# Tuning an antibody against a Eubacteriales pilin

The target is a pilin from Eubacteriales: MLTAIAIPVFTAQLEKSREATDQANLRSAYAEQMTNLLTWDGTSTITPITVTSKQTQPNWQSNNNASAIMIADGINGSNGQSGFSATAKTGGATWEIGADTTNMKITCK

The starting antibody Fv, numbered sequentially along each chain, is: VH: QVQLVQSGAEVKKPGSSVKVSCKASGGTSNYPAFSWVRQAPGQGLEWMGGINGFNGRTNYAQKFQGRVTITADESSAYMELSSLRSEDTAVYYCATIVLLDYSAVMAYWGQGTLVTVSS VL: DIQMTQSPSTLSASVGDRVTITCRASQNIYDYLAWYQQKPGKAPNLLIYKASNLQTGVPSRFSGSGSGTEFTLTISSLQPDDLATYYCQQSRKGQTFGQGTKVEVK

Predicted complex (target, then binder):
Amino acid sequence: MLTAIAIPVFTAQLEKSREATDQANLRSAYAEQMTNLLTWDGTSTITPITVTSKQTQPNWQSNNNASAIMIADGINGSNGQSGFSATAKTGGATWEIGADTTNMKITCK
Amino acid sequence: QVQLVQSGAEVKKPGSSVKVSCKASGGTSNYPAFSWVRQAPGQGLEWMGGINGFNGRTNYAQKFQGRVTITADESSAYMELSSLRSEDTAVYYCATIVLLDYSAVMAYWGQGTLVTVSS
Amino acid sequence: DIQMTQSPSTLSASVGDRVTITCRASQNIYDYLAWYQQKPGKAPNLLIYKASNLQTGVPSRFSGSGSGTEFTLTISSLQPDDLATYYCQQSRKGQTFGQGTKVEVK
């Protein structure tokens, strides 16, 4: 009986840990691309950053099963009002974190 | 689409400087990034450098580092080349830089400005 | 700076021929390679971006391929209007042009 209750709780905690890892990696990629965007010299390519998902379930279990979660707040002002959000992906899929120099924001696909 | 109109042809003596302007139709707000490219008579294209007009950051080709200065304001980009030599005789182009599928490319070009350096 | 080497320097072909121009980078530029066409007395025009994508309005006889350090521009059936000099350009770090390939129609 205790084993039967502990196994489902343990499995759910593992998934939340995978999602926390994904969110940390996405946050790190966002920060790197924001630096690249803010220091862009106007002449070179800004290479997208790939993040491989660790989450195994659809949606963000750690956020009430939401399909997307806000990873970072946007920059205040003309080109940074909206937040940076990531749509959940199953394990092995990838997020592509890019820079949009026209709209001065970071993208996530 | 932006139109780029460059300043007129110039004749310069060795050792002097030249400043070429490049006016963007509708200003630089939609196309803040510019490159300067030159072409000596009968020769190929040679990238000199570029600028992001929003933050003022520049990137210069190693060959021109120390002799070229690229600037921009709300309407135009500028390229100044100092210590001119006869080898600097060329047509000088400005171009806007845009990202197409993350790749920086020169999408729109000015008409070119002939700079002649003669003794 | 990243060096770009084009070959051949000059190419002569007949209308309808398949034409191939090669561009090599001194270091990995992934697929951040563009091709430009320049007709005499005119500014260059963008043909291909990111190694293989045709710019809007470019005829489908133009194609690009390659990644890493070796890239190819192909004209599948040369037309008289294709008389021009062609340049590759990397944008991985700064920008660098190849020395150009002049295409002549016999």
């Amino acid at each position: 009986m205790l084993t039967a209750i502990a196994i489902p709780v343990f499995t759910a905690q593992l998934e939340k840990s995978r999602e926390a890892t994904d969110q940390a990696n996405l946050r790190s990629a966002y920060a790197e691309q924001m630096t690249n965007l803010l220091t862009w010299d106007g002449t070179s390519t800004i290479t997208p950053i790939t993040v491989t998902s660790k989450q195994t379930q659809p949606n963000w279990q750690s956020n009430n099963n939401a399909s997307a979660i806000m990873i970072a707040d946007g920059i205040n002002g003309s080109n940074g009002q909206s937040g940076f959000s990531a749509t959940a992906k199953t394990g092995g899929a990838t997020w592509e974190i890019g820079a949009d120099t026209t709209n001065m924001k970071i993208t996530c696909k | 689409q932006v139109q780029l109109v460059q300043s007129g042809a110039e004749v310069k003596k060795p050792g002097s400087s030249v400043k070429v302007s490049c006016k963007a139709s509708g200003g630089t707000s939609n196309y803040p990034a510019f490159s300067w490219v030159r072409q000596a008579p009968g020769q190929g294209l040679e990238w000199m450098g570029g600028i992001n007009g929003f933050n003022g950051r520049t990137n210069y080709a190693q060959k021109f580092q120390g002799r070229v200065t690229i600037t921009a304001d709300e309407s135009s980009a500028y390229m100044e080349l100092s210590s001119l030599r006869s080898e600097d005789t060329a047509v000088y182009y400005c171009a806007t830089i845009v990202l197409l599928d993350y790749s920086a490319v020169m999408a729109y070009w000015g008409q070119g400005t002939l700079v002649t350096v003669s003794s | 700076d990243i060096q770009m080497t084009q070959s051949p320097s000059t190419l002569s072909a007949s209308v309808g021929d398949r034409v191939t121009i090669t561009c090599r980078a001194s270091q990995n530029i992934y697929d951040y390679l563009a091709w430009y066409q320049q007709k005499p007395g005119k500014a260059p025009n963008l043909l291909i971006y990111k190694a293989s994508n045709l710019q809007t309005g470019v005829p489908s006889r133009f194609s690009g391929s390659g990644s890493g350090t070796e890239f190819t521009l192909t004209i599948s059936s040369l037309q008289p209007d294709d008389l021009a000099t062609y340049y590759c350009q990397q944008s991985r770090k700064g920008q660098t042009f190849g020395q150009g390939t002049k295409v002549e129609v016999k």

Every structure and binding outcome here is a computational prediction, and none comes from an assay.

## Candidate 1: heavy position 102

The first mutation is Y to L at heavy position 102, in CDR-H3. The tyrosine rests against target P48, E96 and G98 and hydrogen-bonds to E96.

Once it is made, the predicted interaction is undermined, so the starting design remains the incumbent, our best so far. The model cannot place this candidate reliably. Losing the tyrosine's reach and polar tip may be costly with the loop in its present form.

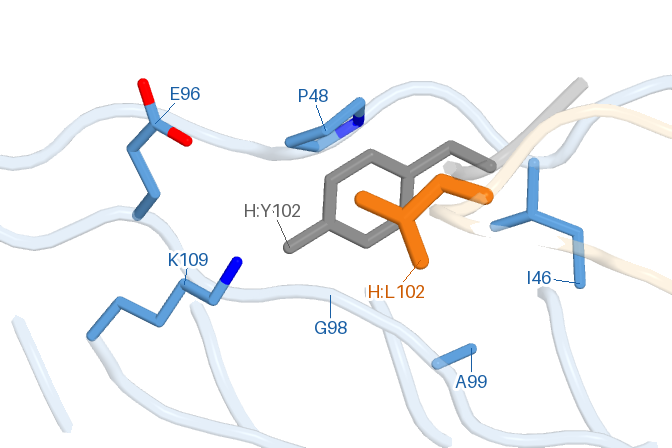
Heavy Y to L at position 102 near target P48, E96 and G98, with the old side chain gray, the new one orange and target residues blue. The close-ups each come from a single predicted structure, whose polar contacts are dashed; the text follows the consensus of the predictions, so the two can differ.

## Candidate 2: heavy position 33

Next comes A to H at heavy position 33, where a small CDR-H1 side chain touches target W40 and G42.

The computed call on binding is neutral, and the alanine stays. Histidine meets the same residues, suggesting that there is room for a ring but little to gain from one.

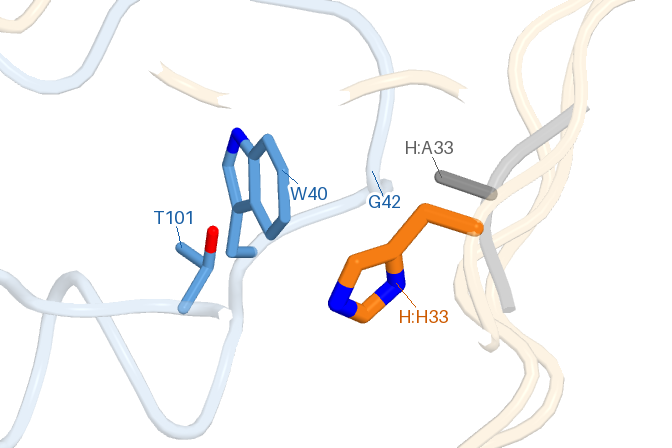
Heavy A to H at position 33, beside target W40 and G42.

## Candidate 3: light position 32

This candidate changes Y to L at light position 32, in CDR-L1. The tyrosine lies against the target loop residues T45 and T47.

Placed in the incumbent, the mutation seems unfavorable to predicted binding and is dropped. No dependable pose emerges, but a broad ring may cover these threonines better than a shorter, branched side chain.

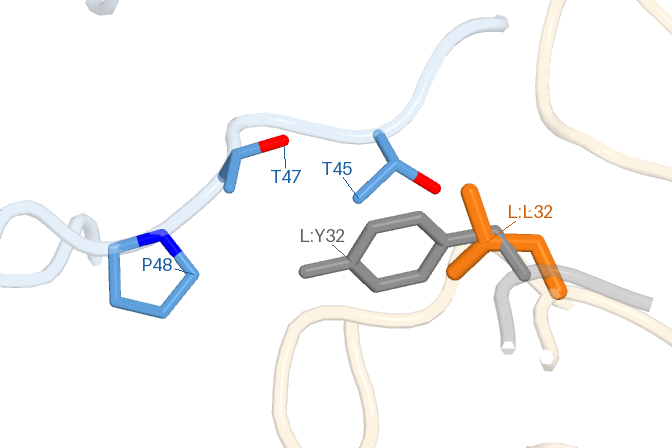
Light Y to L at position 32, with target T45, T47 and P48.

## Candidate 4: heavy positions 99 and 102

Two CDR-H3 mutations arrive together: L to F at heavy position 99 and Y to V at heavy position 102. The leucine contacts target W40 and T101, while the tyrosine spans P48, E96 and G98.

With both made, the modelled interaction weakens, and neither is kept. The binding geometry is uncertain. Phenylalanine could crowd the site or valine could fall short of it, and the pairing cannot separate the two.

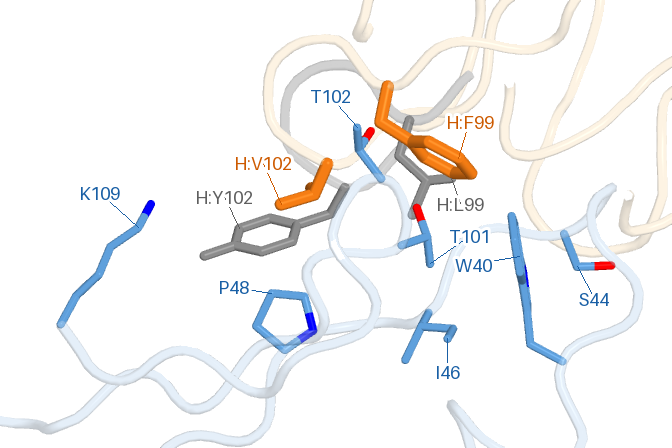
Heavy L to F at position 99 and Y to V at position 102, with target W40, P48 and T101.

## Candidate 5: heavy positions 52 and 57

In CDR-H2, we have N to V at heavy position 52 and R to N at heavy position 57. N52 nestles against target W40 and D41 and hydrogen-bonds to their backbone. R57 leans on target T39 and D41.

The predicted effect is neutral, so the incumbent stands. V52 keeps the packing without the hydrogen bonds, while N57 bonds to the backbone of target T39 and W40. Heavy P32 and F54 also pick up contacts, and heavy A104 loses one. The gains and losses plausibly cancel.

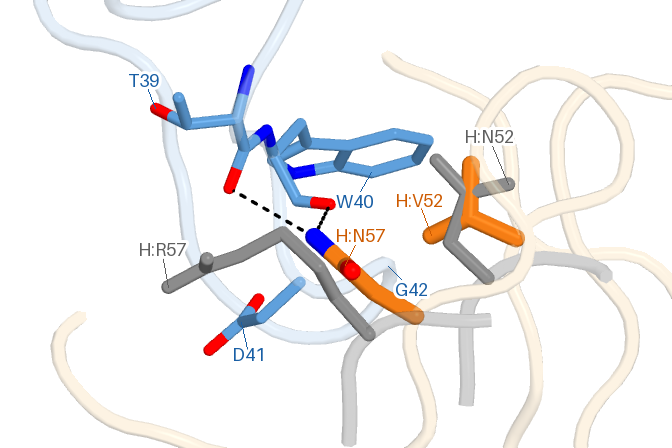
Heavy N to V at position 52 and R to N at position 57, along target T39, W40 and D41.

## Candidate 6: light position 94

The mutation is G to H at light position 94, in CDR-L3, where the glycine backbone hydrogen-bonds to target S44.

It seems inconsequential for predicted binding and is not adopted. Histidine finds no lasting partner, and light S91 loses its backbone-to-backbone bond with target T45. The contacts do not explain why these losses cost so little.

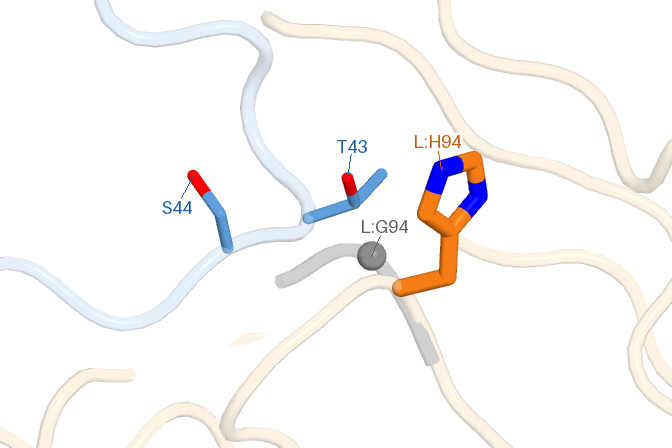
Light G to H at position 94, near target T43 and S44.

## Candidate 7: heavy position 52 and light position 91

Here N to P at heavy position 52 accompanies S to K at light position 91. The asparagine bonds to the backbone of target W40 and D41, and the serine uses both backbone and side chain to bond to target T45.

Together they undermine the predicted interaction and are discarded. There is no trustworthy pose to inspect. Proline lacks the backbone NH that valine retained, and lysine is much longer than serine, so either could disturb a close fit.

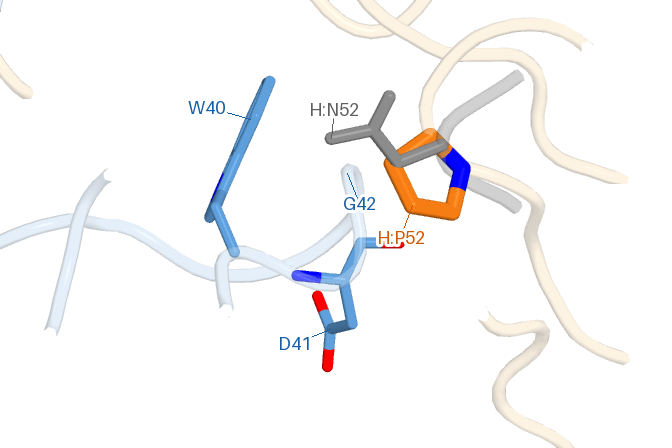
Heavy N to P at position 52, laid onto the earlier design's pose beside target W40, D41 and G42.

## Candidate 8: heavy position 50 and light position 95

This pair is G to F at heavy position 50, in CDR-H2, and Q to N at light position 95, in CDR-L3. The glycine only grazes target D41 and T43, while the glutamine hydrogen-bonds to the T43 backbone.

The computed verdict is strongly unfavorable, and the incumbent holds. The complex cannot be modelled with confidence. A phenyl ring may take space the target loop needs, or the shorter asparagine may miss its partner.

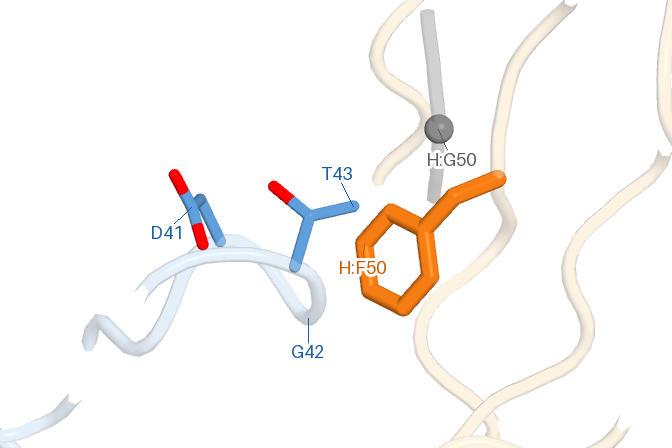
Heavy G to F at position 50, next to target D41, G42 and T43.

## Candidate 9: heavy position 102 and light position 94

Now Y to H at heavy position 102 joins G to A at light position 94. The tyrosine touches target P48, E96 and G98, and the glycine bonds to target S44.

The pair appears to make little difference to predicted binding and is left behind. H102 preserves the P48 contact and the E96 hydrogen bond, so a smaller polar ring can apparently stand in for tyrosine. Light A94 has no persistent contact, again suggesting that the S44 bond is dispensable.

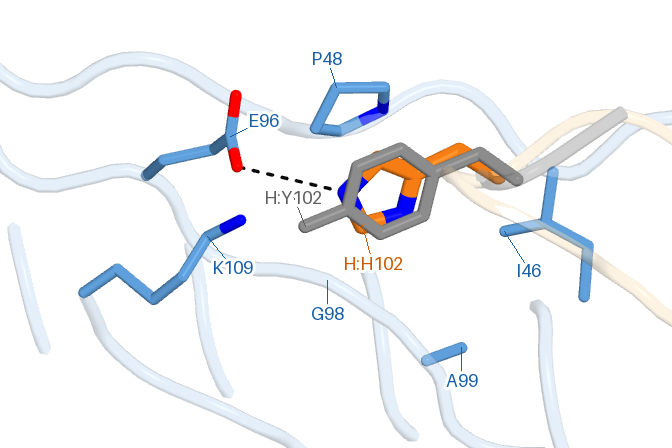
Heavy Y to H at position 102, with target P48, E96 and G98.

## Candidate 10: heavy position 99 and light position 95

The mutations are L to S at heavy position 99 and Q to H at light position 95. The leucine sits against target W40 and T101, and the glutamine bonds to the backbone of target T43.

With both in place, the modelled interaction is preserved, and the incumbent is unchanged. Heavy S99 makes a backbone hydrogen bond to target T102, while light H95 keeps the T43 bond and packs there too. Heavy Y102 switches its hydrogen bond from target E96 to T107, and heavy N59 and I97 lose some packing. It looks like an even trade.

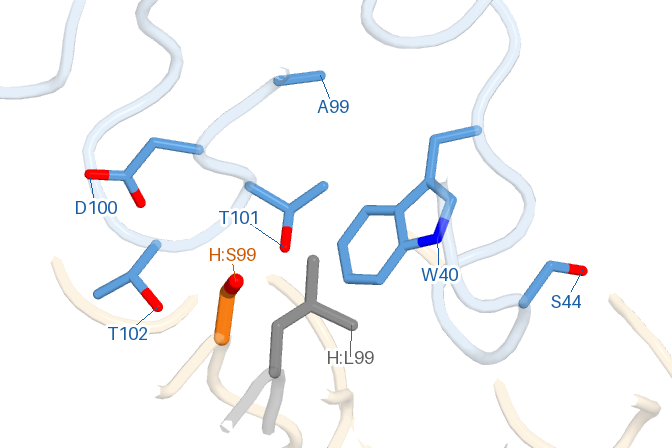
Heavy L to S at position 99, near target W40, T101 and T102.

## Candidate 11: heavy position 97

This mutation is I to V at heavy position 97, near the base of CDR-H3. The isoleucine presses against target G42 and T43.

The predicted effect on binding is strongly favorable, and this candidate becomes the incumbent. Valine contacts target W40 instead. It is one methylene smaller but still hydrophobic and branched, which may let the target loop settle more comfortably. The contacts alone hardly explain so large a gain.

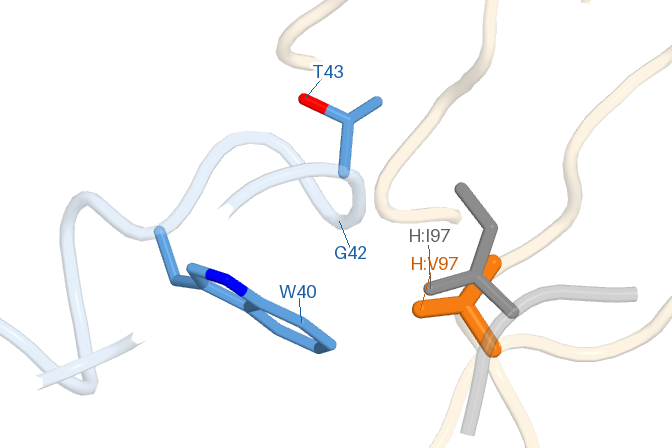
Heavy I to V at position 97, with target W40, G42 and T43.

## Candidate 12: heavy positions 99 and 103

With V97 in place, we try L to S at heavy position 99 and S to V at heavy position 103. The leucine now touches target W40, I46 and T101, while S103 only brushes target T45.

The pair seems favorable to predicted binding, and both mutations enter the incumbent. S99 hydrogen-bonds to target T101 and, through its backbone, to T102. V103 remains marginal at the interface. Heavy Y102 leaves target E96 for A99 and T107, and light Y32 gains a bond to target T47.

Serine plausibly suits this threonine-bearing loop, but its earlier appearance in a different pairing was neutral, so neither mutation can claim the credit alone.

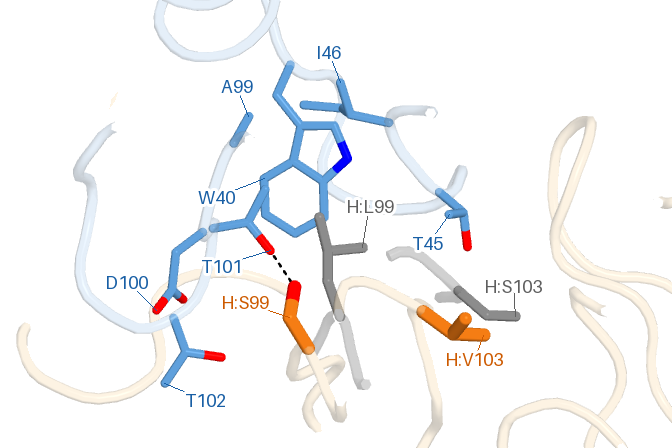
Heavy L to S at position 99 and S to V at position 103, with target T45, T101 and T102.

## Candidate 13: heavy positions 54 and 102

Next are F to I at heavy position 54, in CDR-H2, and Y to I at heavy position 102. The phenylalanine contacts target M104. The tyrosine now lies across target P48, G98, A99 and K109 and bonds to T107.

Once both are made, predicted binding holds level, and neither is retained. I54 has no stable contact, and I102 keeps only P48. Apparently neither ring is essential in this incumbent.

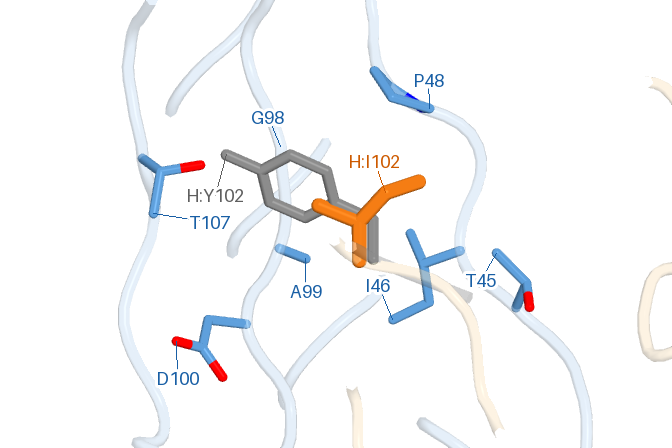
Heavy Y to I at position 102, near target P48, G98, A99 and T107.

## Candidate 14: heavy position 102

Y to L at heavy position 102 returns, this time alongside heavy V97, S99 and V103. It replaces a tyrosine that touches target P48, G98, A99 and K109 and bonds to T107.

The computed call is favorable, making this the new incumbent. Leucine settles against G98 and D100 on a target strand, although heavy S99 loses its bond to target T101.

The same mutation hurt in the starting design. The intervening CDR-H3 changes probably present this position differently, so that a compact hydrophobic side chain can fit over the space left by the target's glycine.

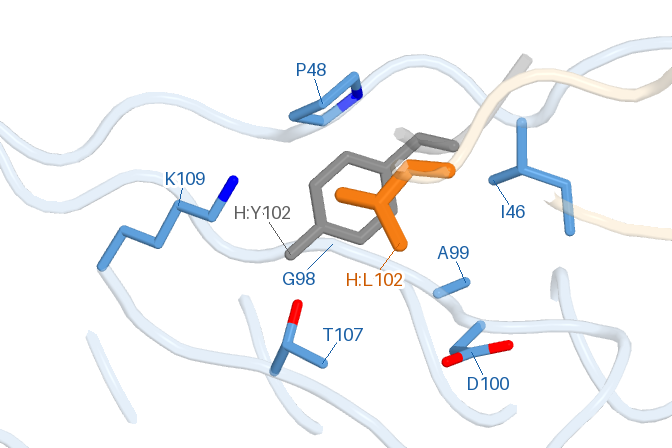
Heavy Y to L at position 102, with target G98, A99 and D100.

## Candidate 15: heavy position 31

The mutation is Y to N at heavy position 31, a CDR-H1 residue that just skims target T102.

It appears inconsequential for predicted binding, and the tyrosine stays. Asparagine makes no consistent contact, as might be expected at the fringe of the interface.

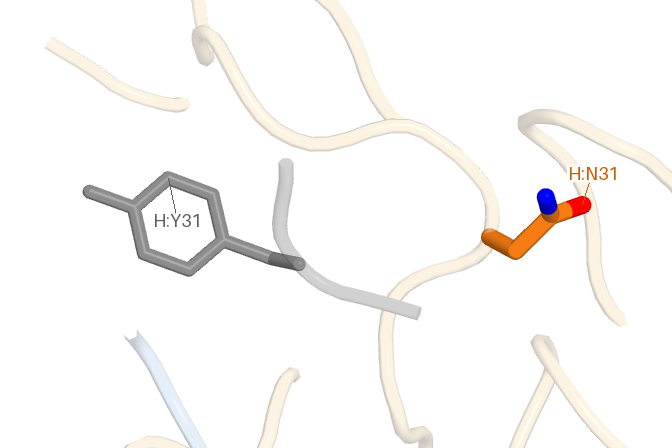
Heavy Y to N at position 31, with the old binder laid onto the new pose and no target residue close enough to draw.

## Candidate 16: heavy position 57

This candidate reverses a charge with R to E at heavy position 57. The arginine rests on target T39 and D41.

Once the swap is made, the predicted interaction is preserved, and the incumbent keeps its arginine. Glutamate still touches D41 despite their matching charges, suggesting that charge matters little here.

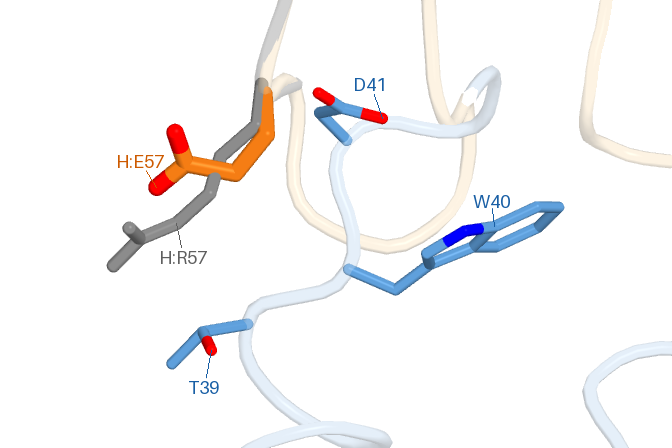
Heavy R to E at position 57, beside target T39, W40 and D41.

## What this pilin wants from a binder

The best design is candidate 14, with a confidently modelled interface and far better predicted binding than the start. Its mutations all lie in heavy CDR-H3: I to V at position 97, L to S at 99, Y to L at 102 and S to V at 103.

Its sequence is: VH: QVQLVQSGAEVKKPGSSVKVSCKASGGTSNYPAFSWVRQAPGQGLEWMGGINGFNGRTNYAQKFQGRVTITADESSAYMELSSLRSEDTAVYYCATVVSLDLVAVMAYWGQGTLVTVSS VL: DIQMTQSPSTLSASVGDRVTITCRASQNIYDYLAWYQQKPGKAPNLLIYKASNLQTGVPSRFSGSGSGTEFTLTISSLQPDDLATYYCQQSRKGQTFGQGTKVEVK

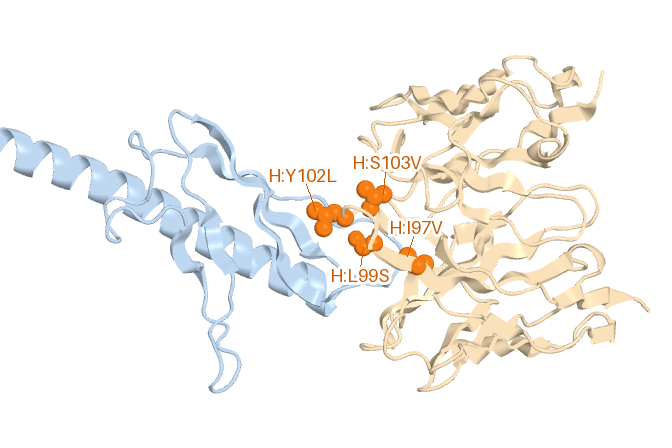
The whole final complex, with the target pale blue, the binder pale orange and side chains that differ from the start as orange spheres.

The predictions favor a close, largely polar grip on the target stretch from L38 to T47. Heavy N52, N55 and N59 supply hydrogen bonds from L38 to T43, with heavy A33 and W47 packing alongside. Light S91 and the heavy A104 backbone hold target T45. Light position 95 reaches the T43 backbone with glutamine or histidine, and light position 32 prefers tyrosine to leucine over T45 and T47.

In heavy CDR-H3, the predictions favor modest side chains: above all valine at 97 against target W40, then serine at 99 near target T102, paired with valine at 103. With those in place, leucine at 102 suits target G98 and D100, while heavy D101 forms a salt bridge with target K109. Heavy positions 31, 33 and 57 and light position 94 look tolerant.

The models argue against leucine at heavy 102 in the original loop. They also disfavor phenylalanine at heavy 50 or 99, valine at heavy 102, proline at heavy 52, lysine at light 91 and asparagine at light 95, though each of these appeared only in a pair and may not be individually responsible.